The target is a bacterial HicA family toxin from a type II toxin-antitoxin system.

Target sequence: MPPLPIISGKEAIKIFLKAGFEIKRQKGSHVHLVKGKYHITIPLHDQIKRGTLRSAIRQAGMTVEDFLSHME

Starting minibinder: SRELERLEREAERLVKRIIEEGDVEAIKELIRVAKKNEELMEQAIHKLHTAIYIFEEAIKRGEDVRENARMVRLLREAIEELEEEYQRQ

The two are predicted to dock like this:
Amino acid sequence: MPPLPIISGKEAIKIFLKAGFEIKRQKGSHVHLVKGKYHITIPLHDQIKRGTLRSAIRQAGMTVEDFLSHME
Amino acid sequence: SRELERLEREAERLVKRIIEEGDVEAIKELIRVAKKNEELMEQAIHKLHTAIYIFEEAIKRGEDVRENARMVRLLREAIEELEEEYQRQ
């Protein structure tokens, strides 16, 4: 399994947008994204911890491979 | 680690109970699980923000307004508790 990159919250959001999520609300440093029944919250940190990113990917109903397929 | 991943999945199951069942005891258990690890506390805070969003949207639709407002209050209190614990780390 390829390791998850170390990326910012803004970069993670761009990838989730490419995967079909929509931004629904930003509250402070937290951005809420939705795709169908899937709801996630992404922190606007300069670097998201890999475990935190992995957890968000699972909550999004995706695999790590699916997430990585949407990176440029 | 495997232990961290196991706890992450337990936290995910608890959040599902909170959102789908309005399970107040799952809020307490989530706090307990999250306090075991600094990264879990951070993840739980993000998940609790998600739950608040969902219940606030239900309130806007007029669904179980009194009960959902209570859930939002309890979830905000949980976030405050975790944020305070996180700062002690």

All structures and binding changes here were computed rather than measured, with each variant judged by how a structure prediction model rated its interface.

## Mutant 1: E8Y, K47A, E56A

E8Y in helix 1, with K47A and E56A in helix 3, scored below the starting design. Binder E8 had formed a salt bridge with target R58, K47 a hydrogen bond with target S55, and E56 salt bridges with target R25 and K27. The mutant could not be placed reliably. Losing two acids that faced basic residues was a plausible cause, though the three effects could not be separated.

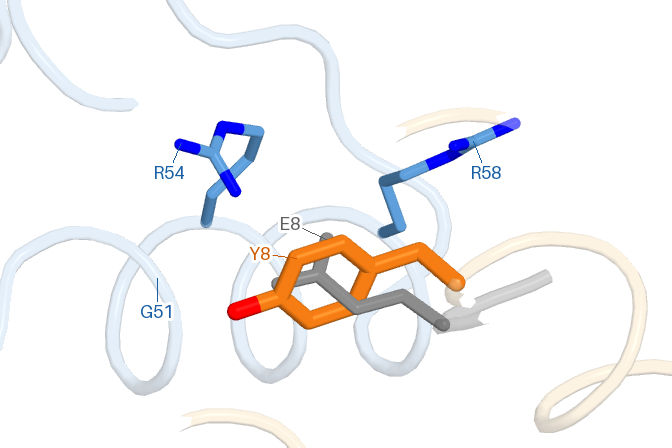
E8Y beside target G51, R54 and R58, with the old side chain gray, the new one orange and the target's residues blue. Dashes in these pictures mark polar contacts in a single prediction; the text goes by what most predictions agree on, which may be fewer bonds.

## Mutant 2: E12L

Predicted affinity decreased with E12L in helix 1. The glutamate had hydrogen-bonded to target S55 and paired with target R58. Leucine can do neither, which probably explains why the model no longer settled on a binding mode.

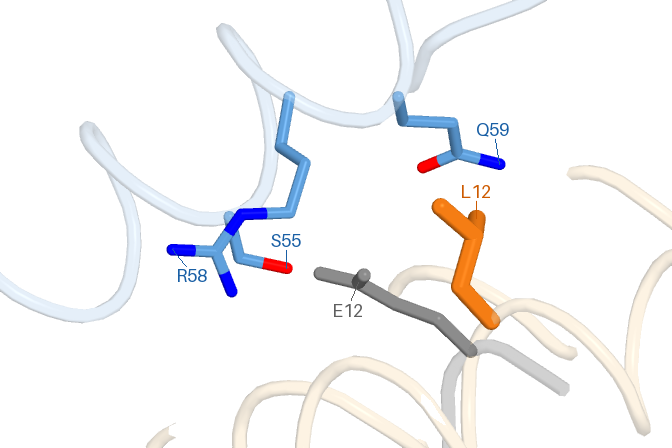
E12L with target S55, R58 and Q59.

## Mutant 3: K47D, I52V, Y86E

K47D and I52V in helix 3, with Y86E in helix 4, came out far ahead in the prediction, and this became the parent sequence. Binder D47 kept the hydrogen bond to target S55 while reversing the charge, and position 52 made no lasting target contact as either residue. Where Y86 had only grazed target K49, E86 formed a salt bridge.

Nearby, binder E39 traded hydrogen bonds to the backbone of target G51 and T52 for a salt bridge with target R54. Binder E42 gave up its salt bridge with target K49, instead lying against it and bonding to the target's G51 backbone. A more acidic binder probably suited this basic surface, but no single mutation could be credited.

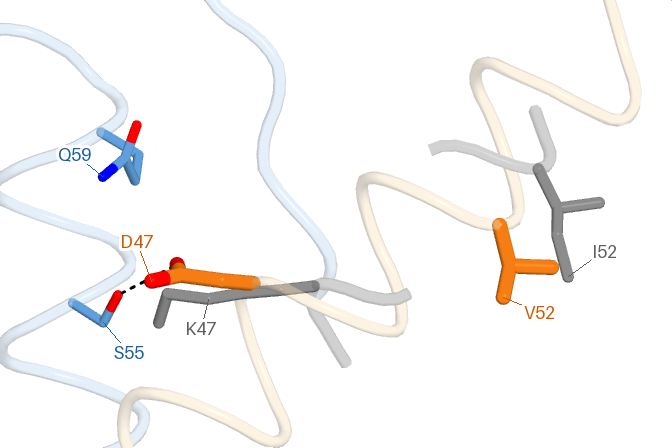
K47D and I52V, shown with target S55 and Q59.

## Mutant 4: H46Y

H46Y, in the middle of helix 3, was computed to be strongly unfavorable. In the parent sequence, the histidine lay against target I40, T41, T52, S55, A56 and Q59, hydrogen-bonding to S55 and the T41 backbone. Tyrosine kept the backbone bond but lost the S55 bond and the packing with I40 and T41. Binder H49 also came away from target H30 and T41, and binder Q43 from target S55, suggesting that the larger ring held the helix off the surface.

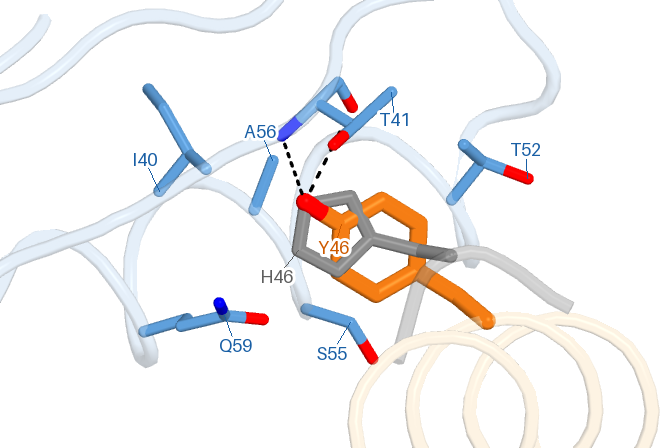
H46Y among target I40, T41, T52, S55, A56 and Q59.

## Mutant 5: E8L, E39P, E57D

Combining E8L, E39P and E57D sharply decreased predicted affinity. The three glutamates had formed salt bridges with target R58, R54 and R25, respectively, and without them the binder's placement was uncertain. Leucine and proline removed charge, proline may have disturbed the early part of helix 3, and aspartate shortened the reach. Any of these could have contributed.

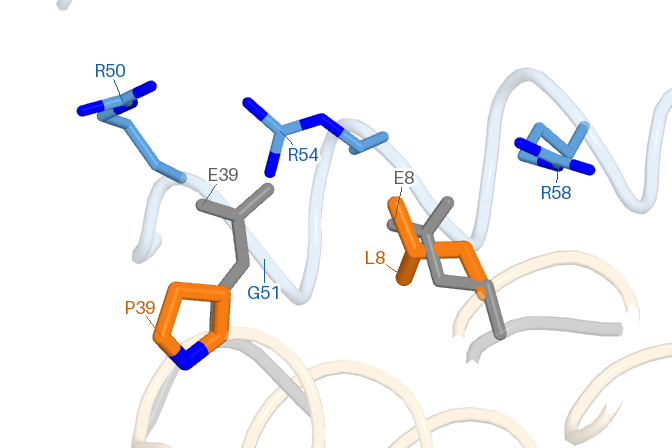
E39P and E8L near target R50, G51, R54 and R58.

## Mutant 6: E42A, Y53W, E57R

The helix 3 mutations E42A, Y53W and E57R together scored far below the parent sequence. Binder E42 had contacted target K49 and G51, Y53 had rested on target R25 and H32, and E57 had paired with that same arginine. No dependable complex emerged, so repulsion between binder R57 and target R25, crowding by tryptophan and loss of the E42 contacts all remained possible causes.

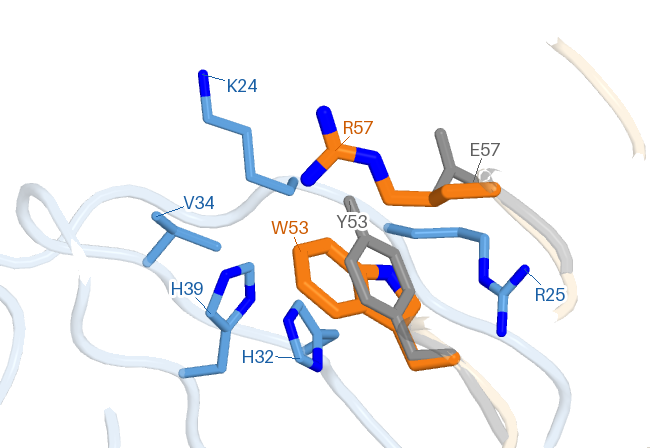
Y53W and E57R laid onto the parent's pose, with target K24, R25, H32, V34 and H39.

## Mutant 7: N68S

N68S in helix 4 was predicted to be helpful and joined the parent sequence. Neither asparagine nor serine made a consistent contact with the target, so the contacts did not explain the gain.

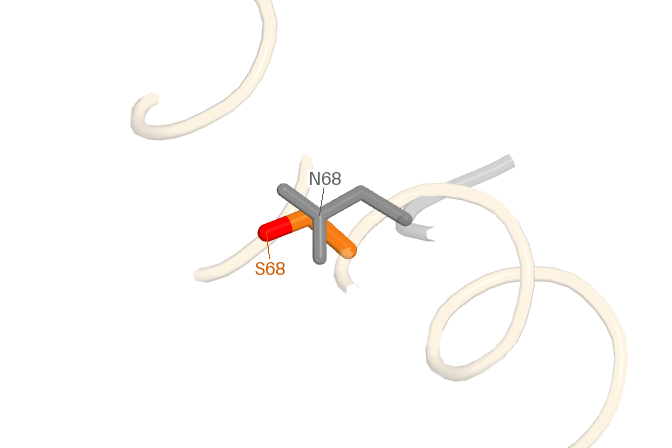
N68S, with no target residue close enough to be drawn.

## Mutant 8: D47T

D47T alone came out far behind in the prediction. The aspartate had hydrogen-bonded to target S55, and with threonine the model found no convincing arrangement. Threonine can hydrogen-bond too, but it is neutral, branched close to the backbone and a modest helix former, so either charge or shape may have mattered in this part of helix 3.

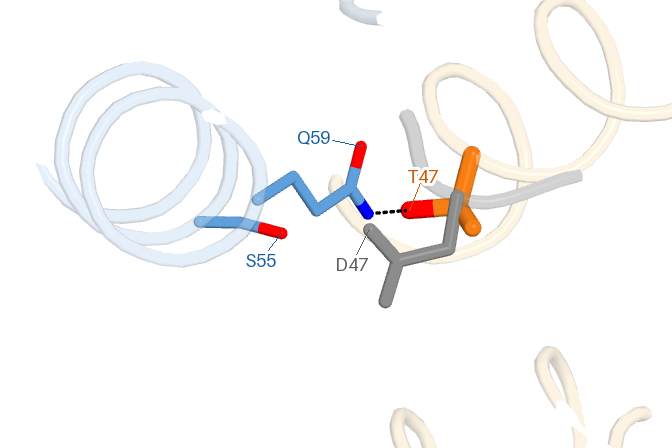
D47T beside target S55 and Q59.

## Mutant 9: E8G, E39R, K60E

Together, E8G, E39R and K60E were predicted to be very harmful. In this parent, binder E8 paired with target R54 and binder E39 with target R50, while binder K60 sat near the like charge of target R25. The mutant had no well-defined docking. Any relief from K60E was presumably outweighed by removing two salt bridges, putting glycine in helix 1 or bringing arginine to a basic patch.

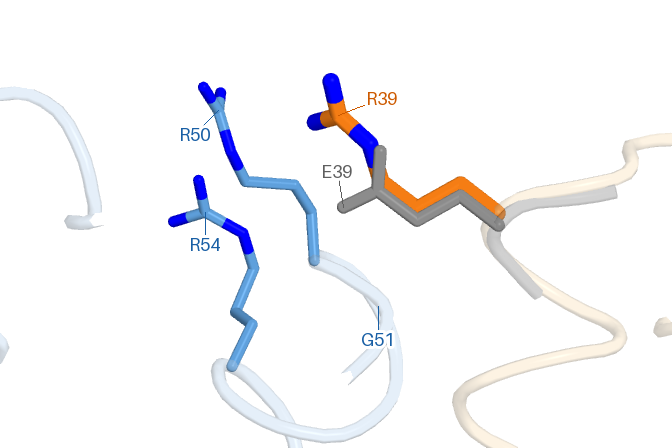
E39R with target R50, G51 and R54.

## Mutant 10: Q43H

Q43H in helix 3 caused a large decrease in predicted affinity. Glutamine had fitted against target G51 and S55 and hydrogen-bonded to target R58. Histidine kept the packing but bonded to the G51 backbone instead. Farther along, binder H46 lost target I40 and binder I54 lost target H39, as though accommodating the rigid ring had unseated the helix.

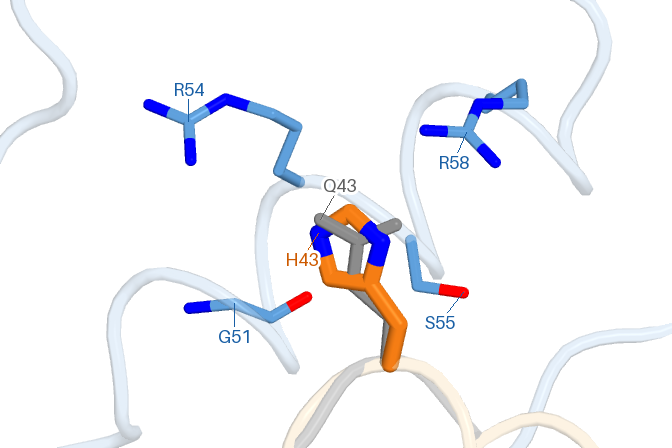
Q43H among target G51, R54, S55 and R58.

## Mutant 11: E86Q

E86Q in helix 4 was predicted to be harmless, scoring about level with the parent sequence, which kept E86. The salt bridge to target K49 dwindled to a glancing contact. That ion pair therefore seemed dispensable, and was probably not the main source of the gain in mutant 3.

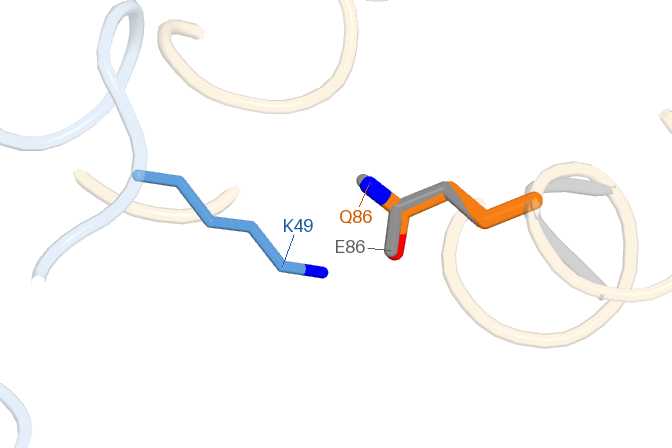
E86Q beside target K49.

## Mutant 12: E8Q, E42D, H49I

The mutant carrying E8Q, E42D and H49I scored far below the parent sequence. Binder E8 had paired with target R54, E42 had reached target K49 and G51, and H49 had leaned on target H30 and T41. Charge, reach and ring shape changed at once, and the resulting complex was too uncertain to show which mattered.

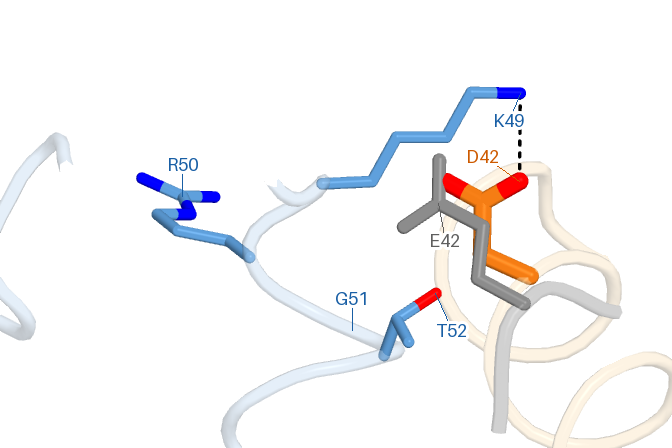
E42D near target K49, R50, G51 and T52.

## Mutant 13: H49L

On its own, H49L in helix 3 was computed to be highly unfavorable. Histidine had nestled against target H30 and T41, whereas the leucine mutant could not be positioned with confidence. This fairly polar patch may prefer a flat, polar ring to an aliphatic side chain, which would also fit the result with isoleucine in mutant 12.

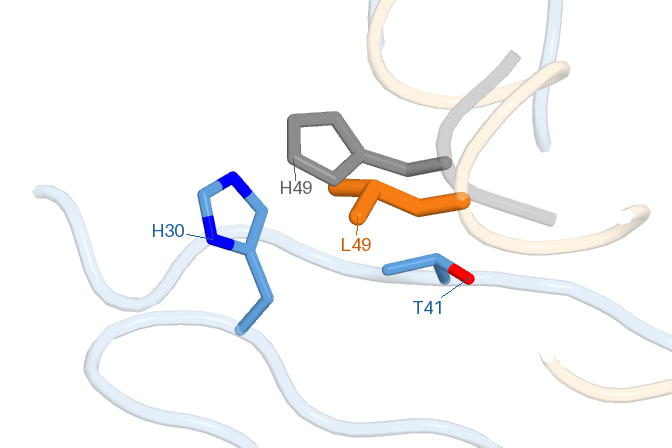
H49L with target H30 and T41.

## Mutant 14: I54K

Predicted affinity decreased steeply with I54K in helix 3. Lysine still touched target H39, as isoleucine had, but the distant salt bridge between binder E39 and target R50 disappeared. The local contacts explained little, although replacing a hydrophobic group with a positive one may have been costly against so basic a target.

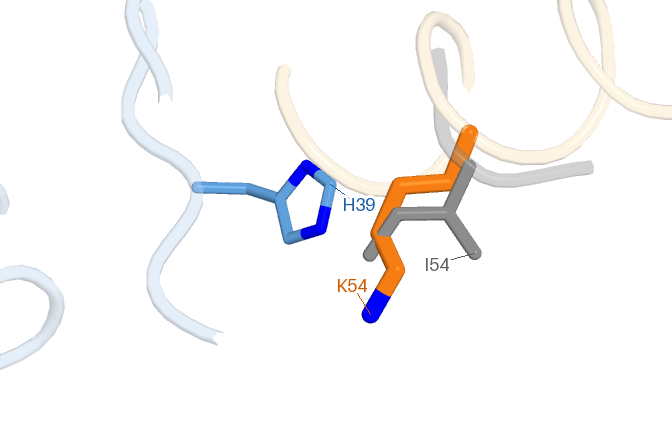
I54K beside target H39.

## Mutant 15: E42P, Y53F, I54T

E42P, Y53F and I54T jointly came out far behind in the prediction. The original residues had met the target at K49 and G51, at R25 and H32, and at H39, respectively, and no trustworthy pose remained. Proline within helix 3 was a natural suspect, but the missing tyrosine hydroxyl and the smaller, more polar residue 54 could not be excluded.

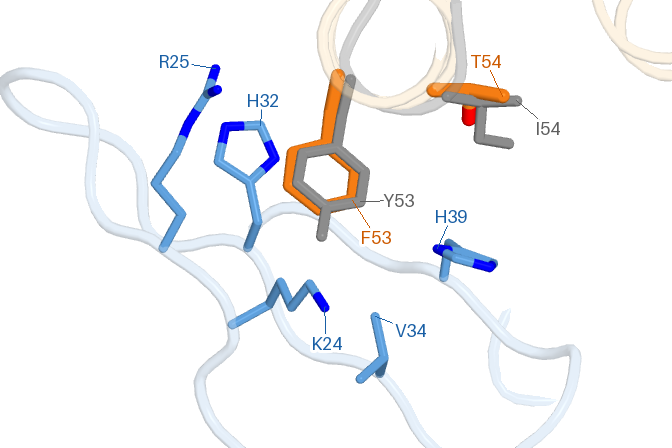
Y53F and I54T with target K24, R25, H32, V34 and H39.

## Mutant 16: H46A

H46A greatly increased predicted affinity and was carried into the parent sequence. Histidine had touched target I40, T41, T52, S55, A56 and Q59, while alanine touched only T41, and the binder shifted. Binder E8 gained contact with target G51 and a salt bridge with target R58, although binder R9 also approached that arginine. Binder E39 let go of target R50 and G51, and binder E12 lost its packing against target R58.

Taken with H46Y, this suggested that bulk at position 46 kept helix 3 from seating well. The histidine's many contacts had not meant that it was the best fit.

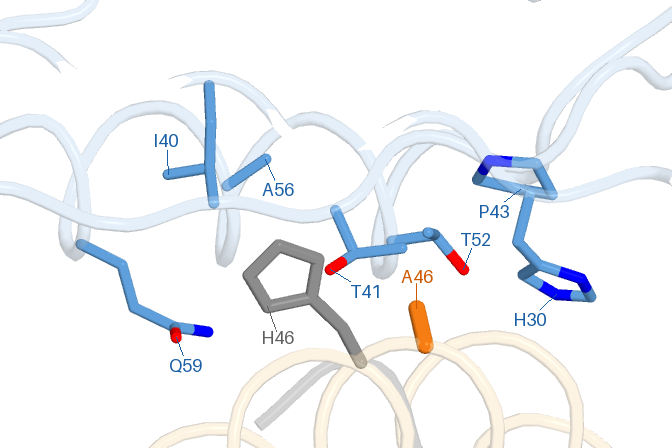
H46A among target H30, I40, T41, P43, T52, A56 and Q59.

## Mutant 17: R9H, E42D, D47N

R9H, E42D and D47N together scored below the new parent. In the shifted pose, binder E42 lay among target P43, H45, I48, K49 and T52, hydrogen-bonding to H45, T52 and the K49 backbone. Aspartate kept the H45 and T52 bonds but lost the backbone bond and most of the packing. Binder N47 retained the bond that D47 now made to target Q59, and binder H9 only brushed target R58. The shorter residue 42 was a plausible cause, though the lost charge at 47 could also have counted.

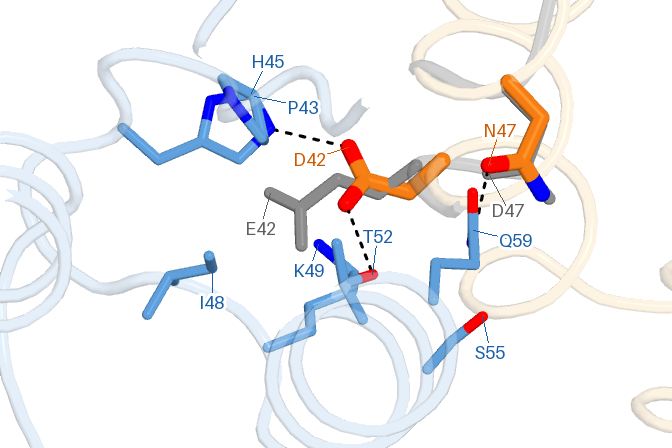
E42D and D47N with target P43, H45, I48, K49, T52, S55 and Q59.

## Mutant 18: E42F

E42F was predicted to be severely harmful. Phenylalanine touched target H45 and K49 but made none of the glutamate's hydrogen bonds and lost target P43, I48 and T52. Binder E39 picked up target K49, while binder E8 left target G51 and binder I45 left target H30. The site appeared to need a slender side chain with a hydrogen-bonding tip.

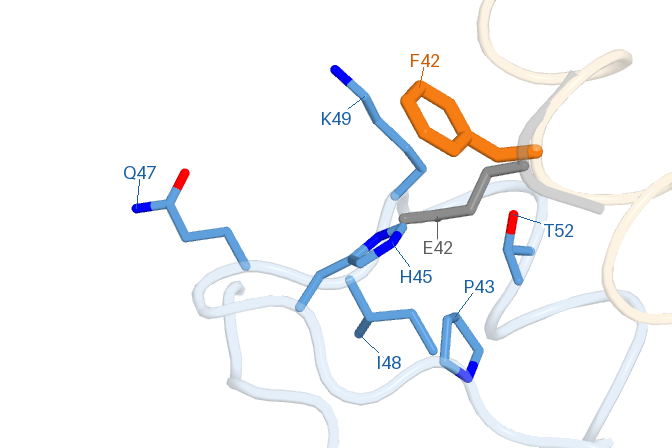
E42F beside target P43, H45, Q47, I48, K49 and T52.

## Mutant 19: R9V, E42A, E56N

The combination of R9V, E42A and E56N was computed to be strongly unfavorable. Valine removed a like charge near target R58, but alanine could not supply the hydrogen bonds of binder E42, nor asparagine the salt bridge from binder E56 to target R25. The binding mode was left unresolved, and the lost acids probably outweighed any benefit at position 9.

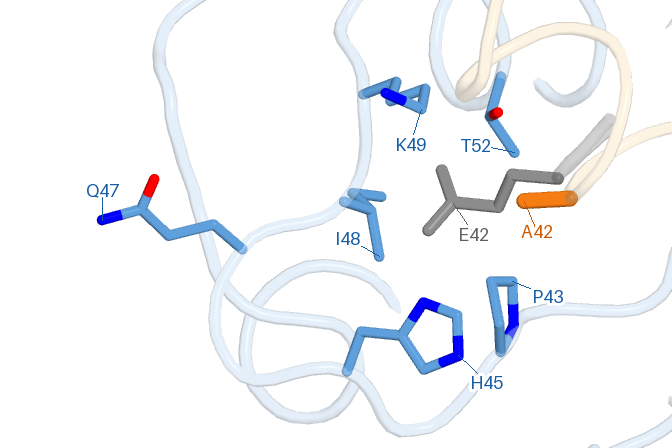
E42A laid onto the parent's pose, with target P43, H45, Q47, I48, K49 and T52.

## What the predictions favor

The best design was mutant 16, carrying H46A, K47D, I52V, N68S and Y86E. It scored far above the start and had a confidently predicted interface.

Final sequence: SRELERLEREAERLVKRIIEEGDVEAIKELIRVAKKNEELMEQAIADLHTAVYIFEEAIKRGEDVRESARMVRLLREAIEELEEEEQRQ

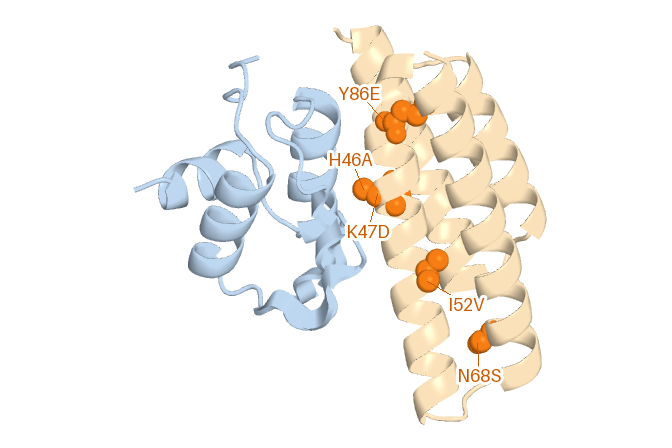
The whole final complex, with the target pale blue, the binder pale orange and the side chains that differ from the start as orange spheres.

The predictions favored a binder that laid helix 3 across the target's strands and helix, with a small residue at position 46. Around it, they preferred glutamate at 42 to reach target H45, K49 and T52, glutamine at 43 against target S55, aspartate at 47 near target Q59, and histidine at 49 against target H30 and T41. Binder T50, Y53 and I54 covered the strand surface around target H32 and H39. Of those three, only position 54 was tested alone, and there isoleucine was preferred to lysine.

Acids met the flanking arginines, with binder E5, E8 and E12 at target R58, E8 also at target R54, and E56 at target R25. E12 had the most direct support, whereas the charge at binder position 86 appeared optional. The predictions argued against bulk at 46, rings at 42 or 43, threonine at 47 and aliphatic residues at 49. Less directly, they also disfavored shortening residue 42, putting proline in helix 3 and adding positive charge toward this basic target.